Mutating a minibinder against a DUF3368 protein

The target is a DUF3368 domain-containing protein from Nitrospirota.

Target sequence: MRRRVIVNTSPLFYLHRVKYLECLERLYGEIIIPDAVVAELEEGKRSGEDVPQVSEYNWIKIKRVTIPAFIKIIPDLGLGEAEVLALGCEEVEPLLIIDDALARKIANLQKFKYTGTAGVLLKAKEEGHLTEIRSILERLKKSGFYLNNKLVTEILIIAGEGEKSGE

Starting binder: SREEIREEIQEYMREMYDRLDEDQQEYVDFMQGLNAEDNARLLEEFLERFMEENPDLSEEVQEYLDEIERLLEELQ

Structure prediction before any mutation:
Amino acid sequence: MRRRVIVNTSPLFYLHRVKYLECLERLYGEIIIPDAVVAELEEGKRSGEDVPQVSEYNWIKIKRVTIPAFIKIIPDLGLGEAEVLALGCEEVEPLLIIDDALARKIANLQKFKYTGTAGVLLKAKEEGHLTEIRSILERLKKSGFYLNNKLVTEILIIAGEGEKSGE
Amino acid sequence: SREEIREEIQEYMREMYDRLDEDQQEYVDFMQGLNAEDNARLLEEFLERFMEENPDLSEEVQEYLDEIERLLEELQ
Repeated sequence: MRRRVIVNTSPLFYLHRVKYLECLERLYGEIIIPDAVVAELEEGKRSGEDVPQVSEYNWIKIKRVTIPAFIKIIPDLGLGEAEVLALGCEEVEPLLIIDDALARKIANLQKFKYTGTAGVLLKAKEEGHLTEIRSILERLKKSGFYLNNKLVTEILIIAGEGEKSGE
Repeated sequence: SREEIREEIQEYMREMYDRLDEDQQEYVDFMQGLNAEDNARLLEEFLERFMEENPDLSEEVQEYLDEIERLLEELQ
């Protein structure tokens, strides 16, 4: 019944940093992350980064996966991305939450539905879990999430917060 | 049927996509990630802005885009 939602490291990290991680639960209920994503968050924690403690969230499930050969041979694909895509192959009609450009290209070729950190925030606004996305996008950028002005403009248009004539 | 139209749109999208350069493909992938629920109006708006940003698209790509826009209008 409910679509399986598989999440990579980047969306967990940045939603946590802007204090909207719990929107994942509100939008999707239970989410799934692979072992590689757990390992990447733990490495960030050891490096002093402000990362989510996965064990604090009973709606985050950890699943082990074996990476199929066709994903394994892709150069420059991170291990978290590879395992997210691999979990996608094990599910019927998954939703992948990924920010990485190469991972998105592969998801597109496999006809997986995907979104990312910005898409989660847009859907959260649409469902009434936040009021204004503009200030959250500014906090994302300050946290190191790269969004050029063209992409910010696209997000704001969709959110109904598009640019107004100055005056 | 509406489902057949949606499938045809996706086929033309794949054909167009395969003929784009890597930066163009990344932009399309980003916009598709903002439209995971396949809203036809949002797709139409994305494609209009894509064409504005890429005025020198090949005749073949433009033909795919024209057909996609025609099919999107049939859905609305």

Every structure and change in binding described here is predicted, not measured.

What does D23E/D29S do to the starting binder?

Prediction: The variant ranks better and becomes the parent, the design that subsequent mutations build on. In binder helix 2, position 29 trades a backbone hydrogen bond with target Y114 for one with R104, while binder Q32 picks up Y114. Position 23 has no steady contact either way. Neither mutation can be credited alone.

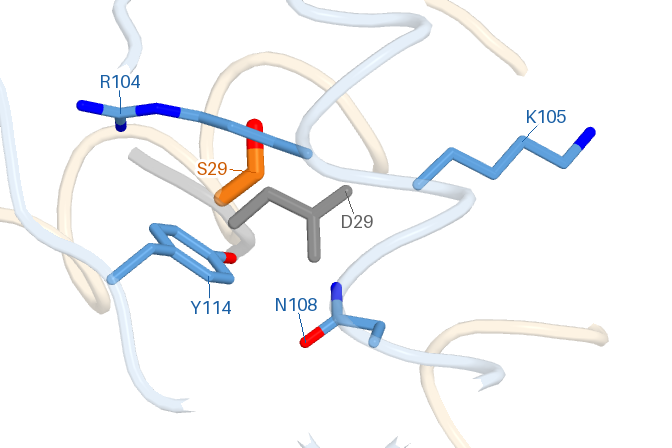
D29S near target R104 and Y114, with the old side chain gray, the new one orange and target residues blue. These views use one predicted model apiece and draw its polar contacts as dashes; the text counts only contacts that most of the models share.

How does E3R/D18E/F30L/E37H compare with this parent?

Prediction: It is a better predicted binder, and all four mutations carry forward. The pose shifts. In helix 1, binder R3 forms a salt bridge with target E93, and the longer E18 hydrogen-bonds to target N108. In helix 2, L30 keeps target I155 and exchanges L147 and L151 for L122. Binder H37 gives up a salt bridge to target K123 but still lies against it and hydrogen-bonds to Y28. Removing a negative charge beside target E126 may also help.

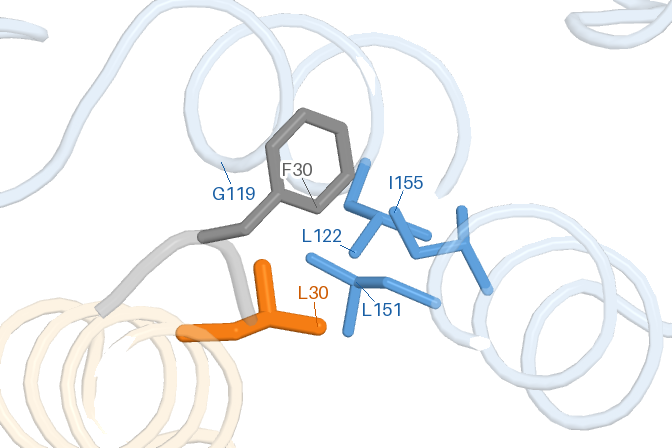
F30L near target L122, L151 and I155, with the old binder laid onto the new pose.

What follows from E7D/E23K/H37Y/F46I?

Prediction: The variant ranks far worse and is dropped. In the parent, E7 pairs with target K113, E23 and H37 hydrogen-bond to target N148 and Y28 respectively, and F46 in helix 3 rests against target L151, E154 and I158. The variant cannot be placed reliably, so which change matters is unclear.

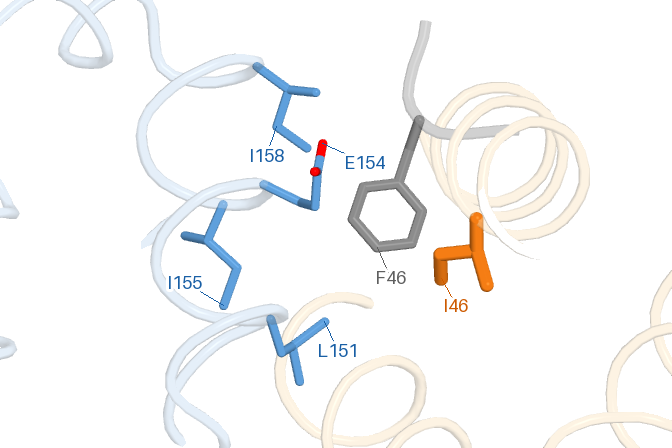
F46I near target L151, E154 and I158, with the variant laid onto the parent's pose.

What is the effect of Y27W/Q32M?

Prediction: The pair is predicted to be neutral, and the parent stays. In helix 2, the larger W27 reaches beyond target L151 to K150 and E154. Binder M32 touches target N108 and Y114 but lacks glutamine's hydrogen bond to N108, and binder R14 and E18 lose theirs too. Added packing may offset the lost polar contacts.

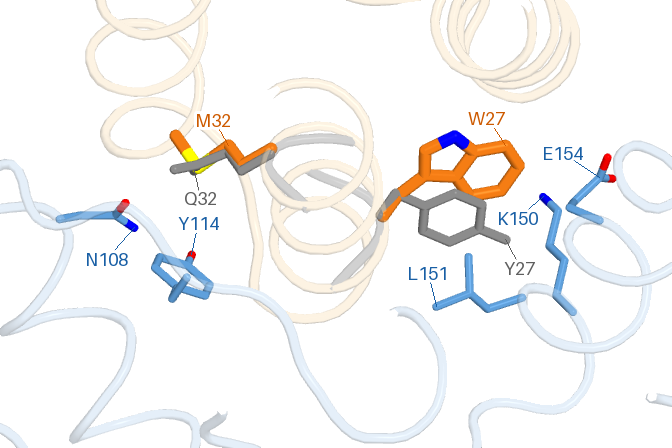
Y27W/Q32M with target N108, Y114, K150, L151 and E154.

How does E23P/L42Q fare?

Prediction: It is expected to be a much weaker binder and is set aside. Binder P23 loses the hydrogen bond to target N148, while Q42 in helix 3 still meets target I158. The pose shifts, and helix 1 loses its salt bridges to target E93 and K113. Proline may disturb helix 2, and a polar amide probably suits isoleucine less well than leucine does.

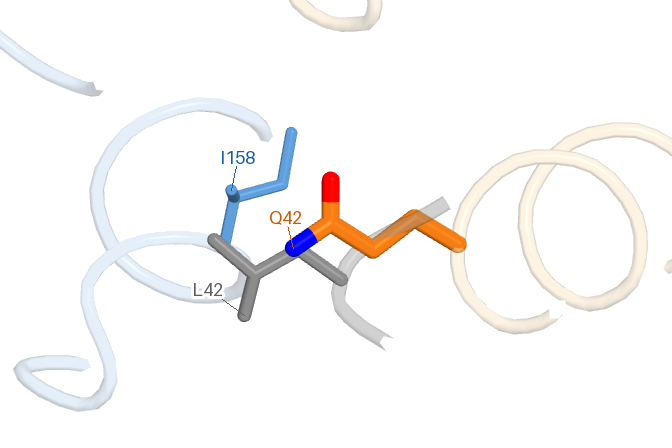
L42Q beside target I158.

What about R3F/E7M/Y17W/E53S?

Prediction: This variant ranks about level with the parent and is not adopted. Binder positions 3, 7 and 53 give up salt bridges to target E93, K113 and K150 respectively. In helix 1, W17 keeps target K105 but leaves N108. Those charge pairs appear dispensable in this combination, perhaps because water competes for them.

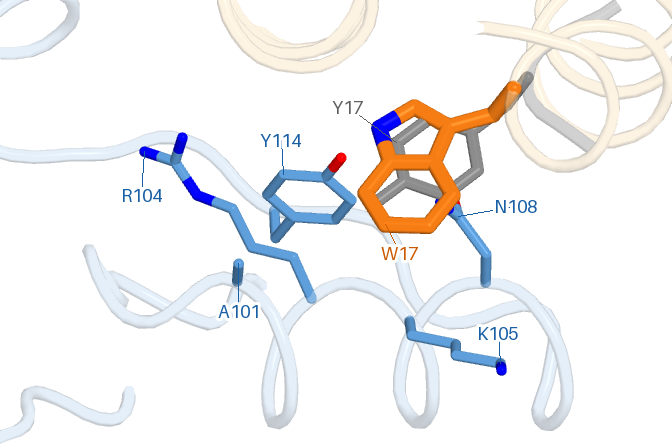
Y17W near target K105 and N108.

What does L42F/R49S do?

Prediction: It gives a far poorer predicted binder, so the parent stands. In the parent's helix 3, L42 touches target I158, while R49 lies along target E154 and I157 and pairs with the glutamate's charge. Serine lacks that reach and charge, and phenylalanine may crowd the site, but there is no trustworthy pose to check either idea.

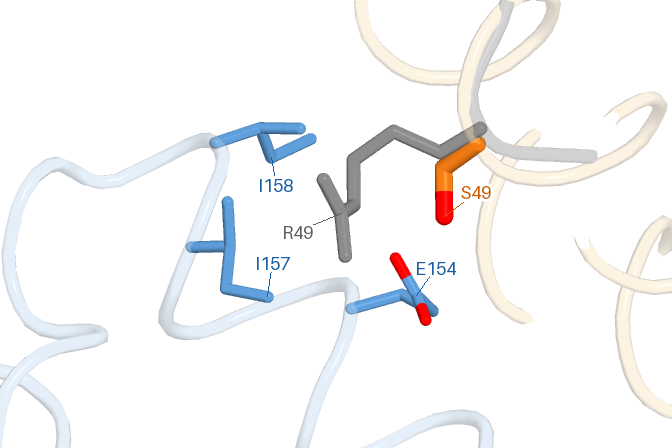
R49S near target E154 and I157, with the variant laid onto the parent's pose.

Where does E26Y/G33R rank?

Prediction: It ranks far worse and is discarded. In the parent's helix 2, E26 sits against target Y146 and hydrogen-bonds to N148, while G33 just grazes target Y114 and T115. Arginine may not fit where glycine sat, and tyrosine may not replace the carboxylate's bonding. The variant's placement is too uncertain to tell.

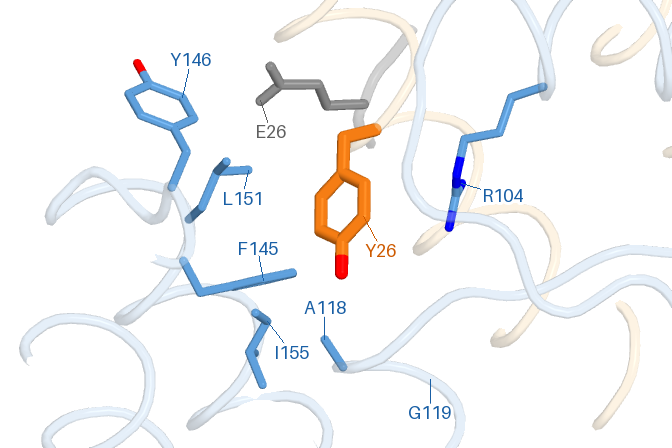
E26Y near target R104, Y146 and L151.

What happens with N39S/A40P?

Prediction: The pair is predicted to be beneficial and joins the parent. Binder S39, in the loop before helix 3, keeps the hydrogen bond to target E126, and position 40 has no steady contact before or after. Binder H37 gains target T115, but the contacts explain little. Serine followed by proline often favors the start of a helix, so the pair may steady helix 3.

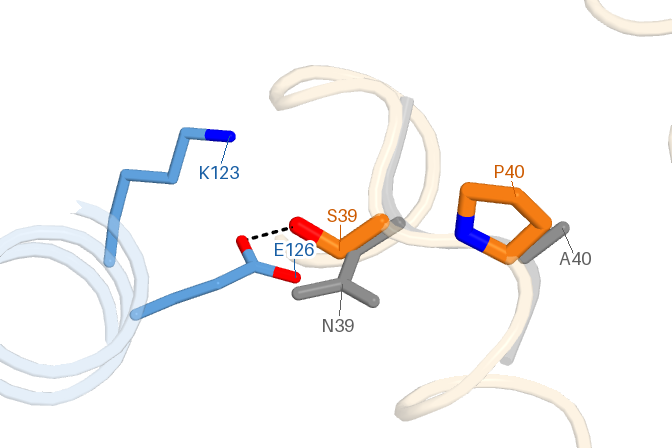
N39S/A40P with target K123 and E126.

How does E26W/E52K compare?

Prediction: It is a poorer predicted binder and is not kept. Binder W26 loses glutamate's hydrogen bonds to target Y146 and N148 and only brushes R104 and L151. Position 52 in helix 3 makes no lasting contact either way. Together with the E26Y variant, this suggests that a large ring substitutes poorly for the carboxylate.

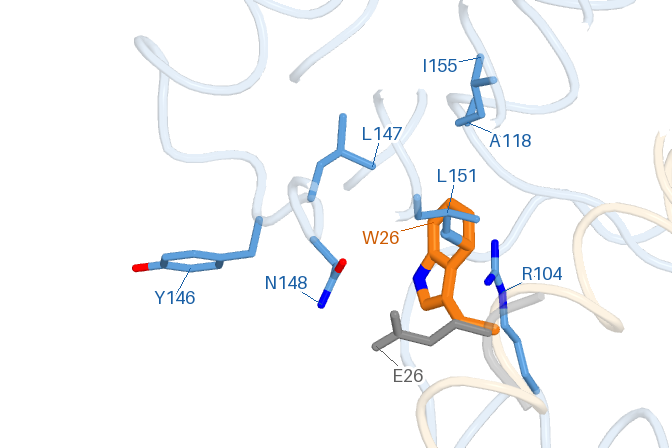
E26W among target R104, Y146, N148 and L151.

What comes of R14N/H37L?

Prediction: The variant ranks worse, leaving the parent in place. In helix 1, the shorter N14 hardly reaches target N108 and K111, which arginine lay against. Binder L37 preserves the contacts with target Y28, T115 and K123, but its side chain cannot hydrogen-bond to Y28. Either loss could contribute.

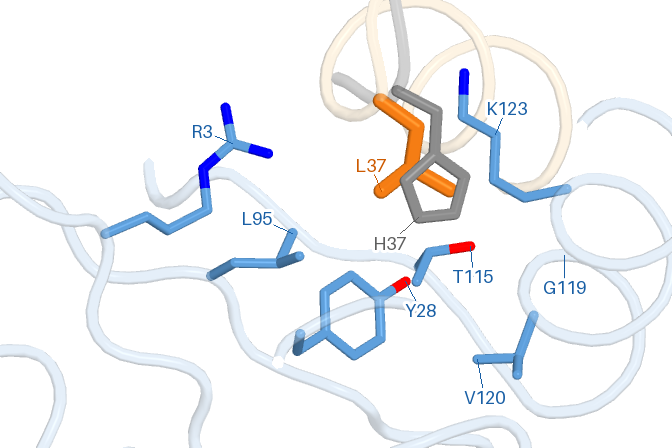
H37L among target Y28, T115 and K123.

What is the effect of E7V/A36Q?

Prediction: It is predicted to be strongly deleterious and is dropped. Binder V7 loses the salt bridge to target K113. In helix 2, A36 only skims the target, whereas Q36 presses against target T115 and G119 and hydrogen-bonds to the G119 backbone. The pose shifts. Since the E7M variant tolerates losing the same bridge, bulk at 36 is the likelier cause.

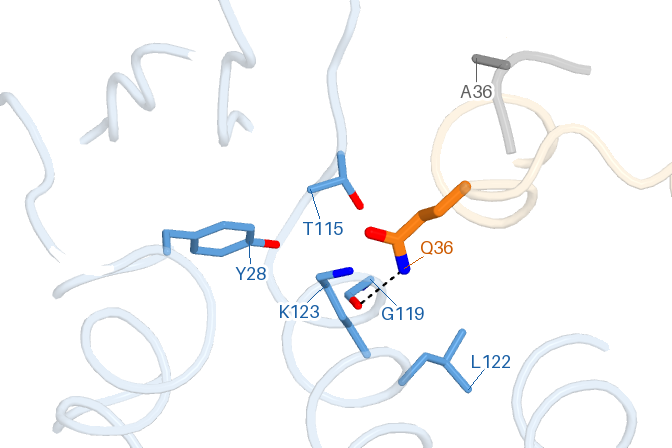
A36Q near target T115 and G119, with the old binder laid onto the new pose.

How does E18D/E22D/E23W/S39G fare?

Prediction: It is expected to be a weaker binder, and the parent is retained. The shorter binder D18 and D22 lose target N108 and K105 respectively, and G39 loses target E126. Binder W23 swaps a hydrogen bond to target N148 for packing against K150 and E154, which apparently fails to compensate.

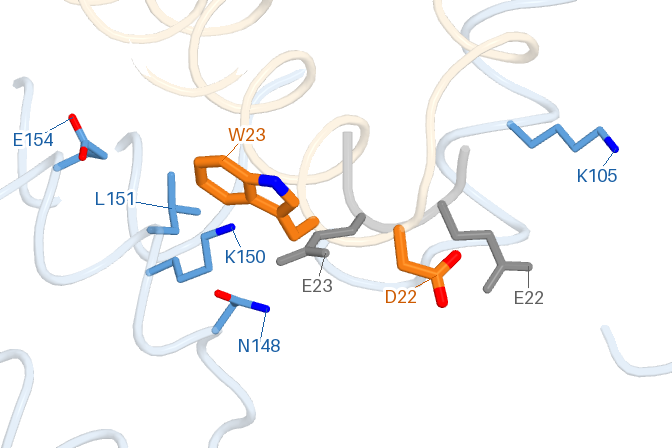
E22D/E23W with target K105, N148, K150 and E154.

What does Y17F/E53V do?

Prediction: The variant ranks far worse and is set aside. Without the hydroxyl, binder F17 keeps target N108 but loses K105, and binder E18 loses its bond to N108. In helix 3, V53 removes a like charge near target E154 and makes no steady contact. These modest changes do not explain so large a drop.

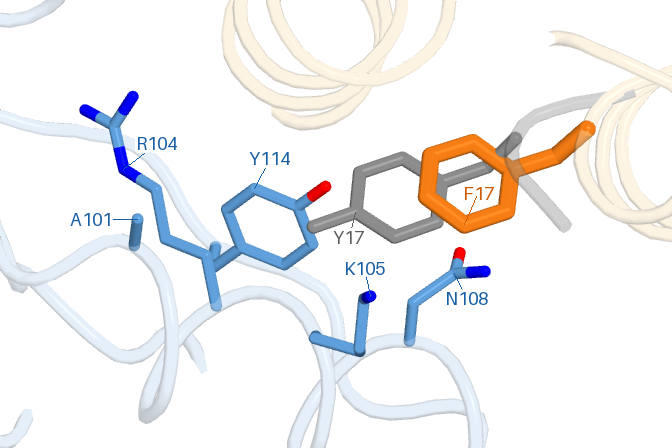
Y17F near target K105 and N108.

Where does R14Q/E18D rank?

Prediction: It ranks about the same, so the parent is unchanged. Binder Q14 stays against target N108 and K111 and hydrogen-bonds to the F112 backbone, while binder D18 loses its bond to N108. Binder Q10 gains hydrogen bonds to target K111 and K113, which may balance the losses.

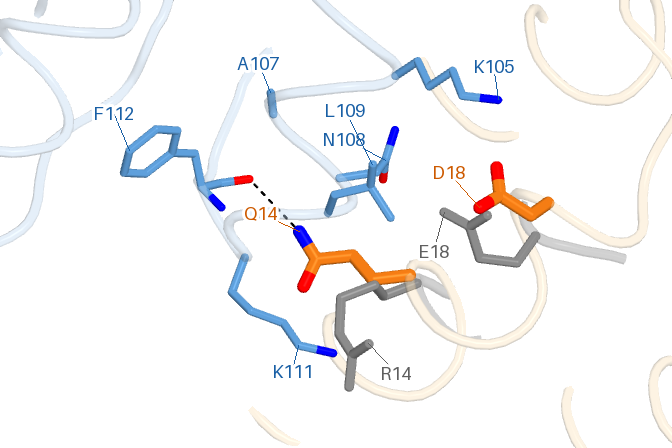
R14Q/E18D with target K105, N108, K111 and F112.

What happens with R6H/A36P?

Prediction: The result is a much poorer predicted binder and is not adopted. In helix 1, H6 removes a like charge near target R3 and K113. Binder P36 meets target T115, the pose shifts, and helix 1 loses bonds to target K113 and N108. As with A36Q, replacing alanine may unseat the binder, here possibly by distorting helix 2.

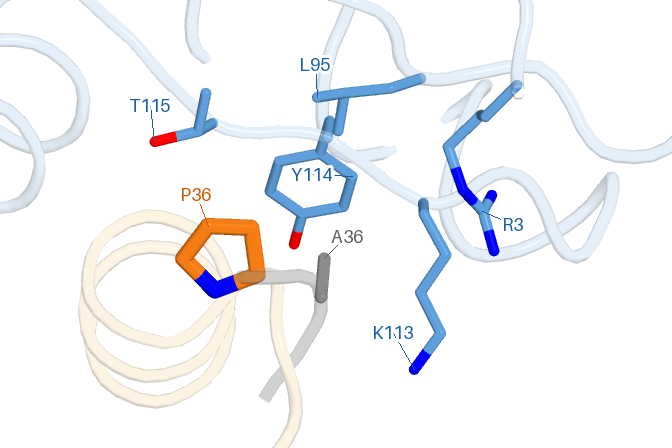
A36P near target L95, K113 and T115.

The best design carries E3R/D18E/D23E/D29S/F30L/E37H/N39S/A40P. It is a far better predicted binder than the start, with a confidently modelled interface.

Final binder: SRREIREEIQEYMREMYERLDEEQQEYVSLMQGLNAHDSPRLLEEFLERFMEENPDLSEEVQEYLDEIERLLEELQ

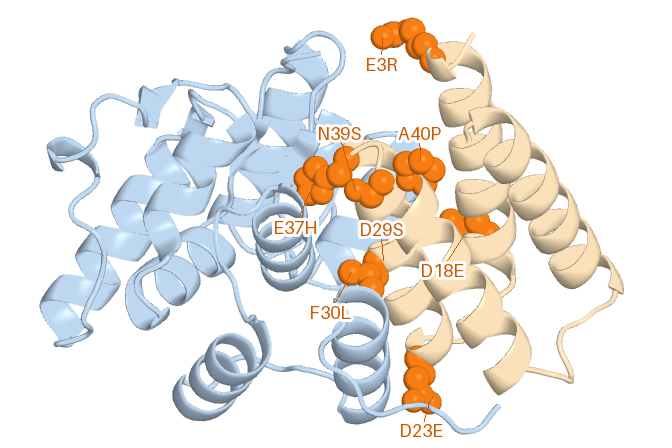
The final complex, with the target pale blue, the binder pale orange and side chains that differ from the start as orange spheres.

The predictions favor a hydrophobic center, with binder Y27, L30, L34, L42 and F46 covering target L122, L151, I155 and I158. Around it they favor polar side chains with the reach to meet their partners: binder E22 for target K105, E23 and E26 for the target's Y146–N148 loop, H37 for target Y28, and R49 for target E154. Binder S29 and Q32 hydrogen-bond to target Y114, R14 and Y17 lie against target N108, and S39 and P40 lead into helix 3.

Variants fare worse with large rings at binder position 26, arginine at 33, glutamine or proline at 36, or replacements for L42, whereas the charges at 3 and 7 appear more negotiable. Because mutations always come in groups, each preference at a single position remains an inference.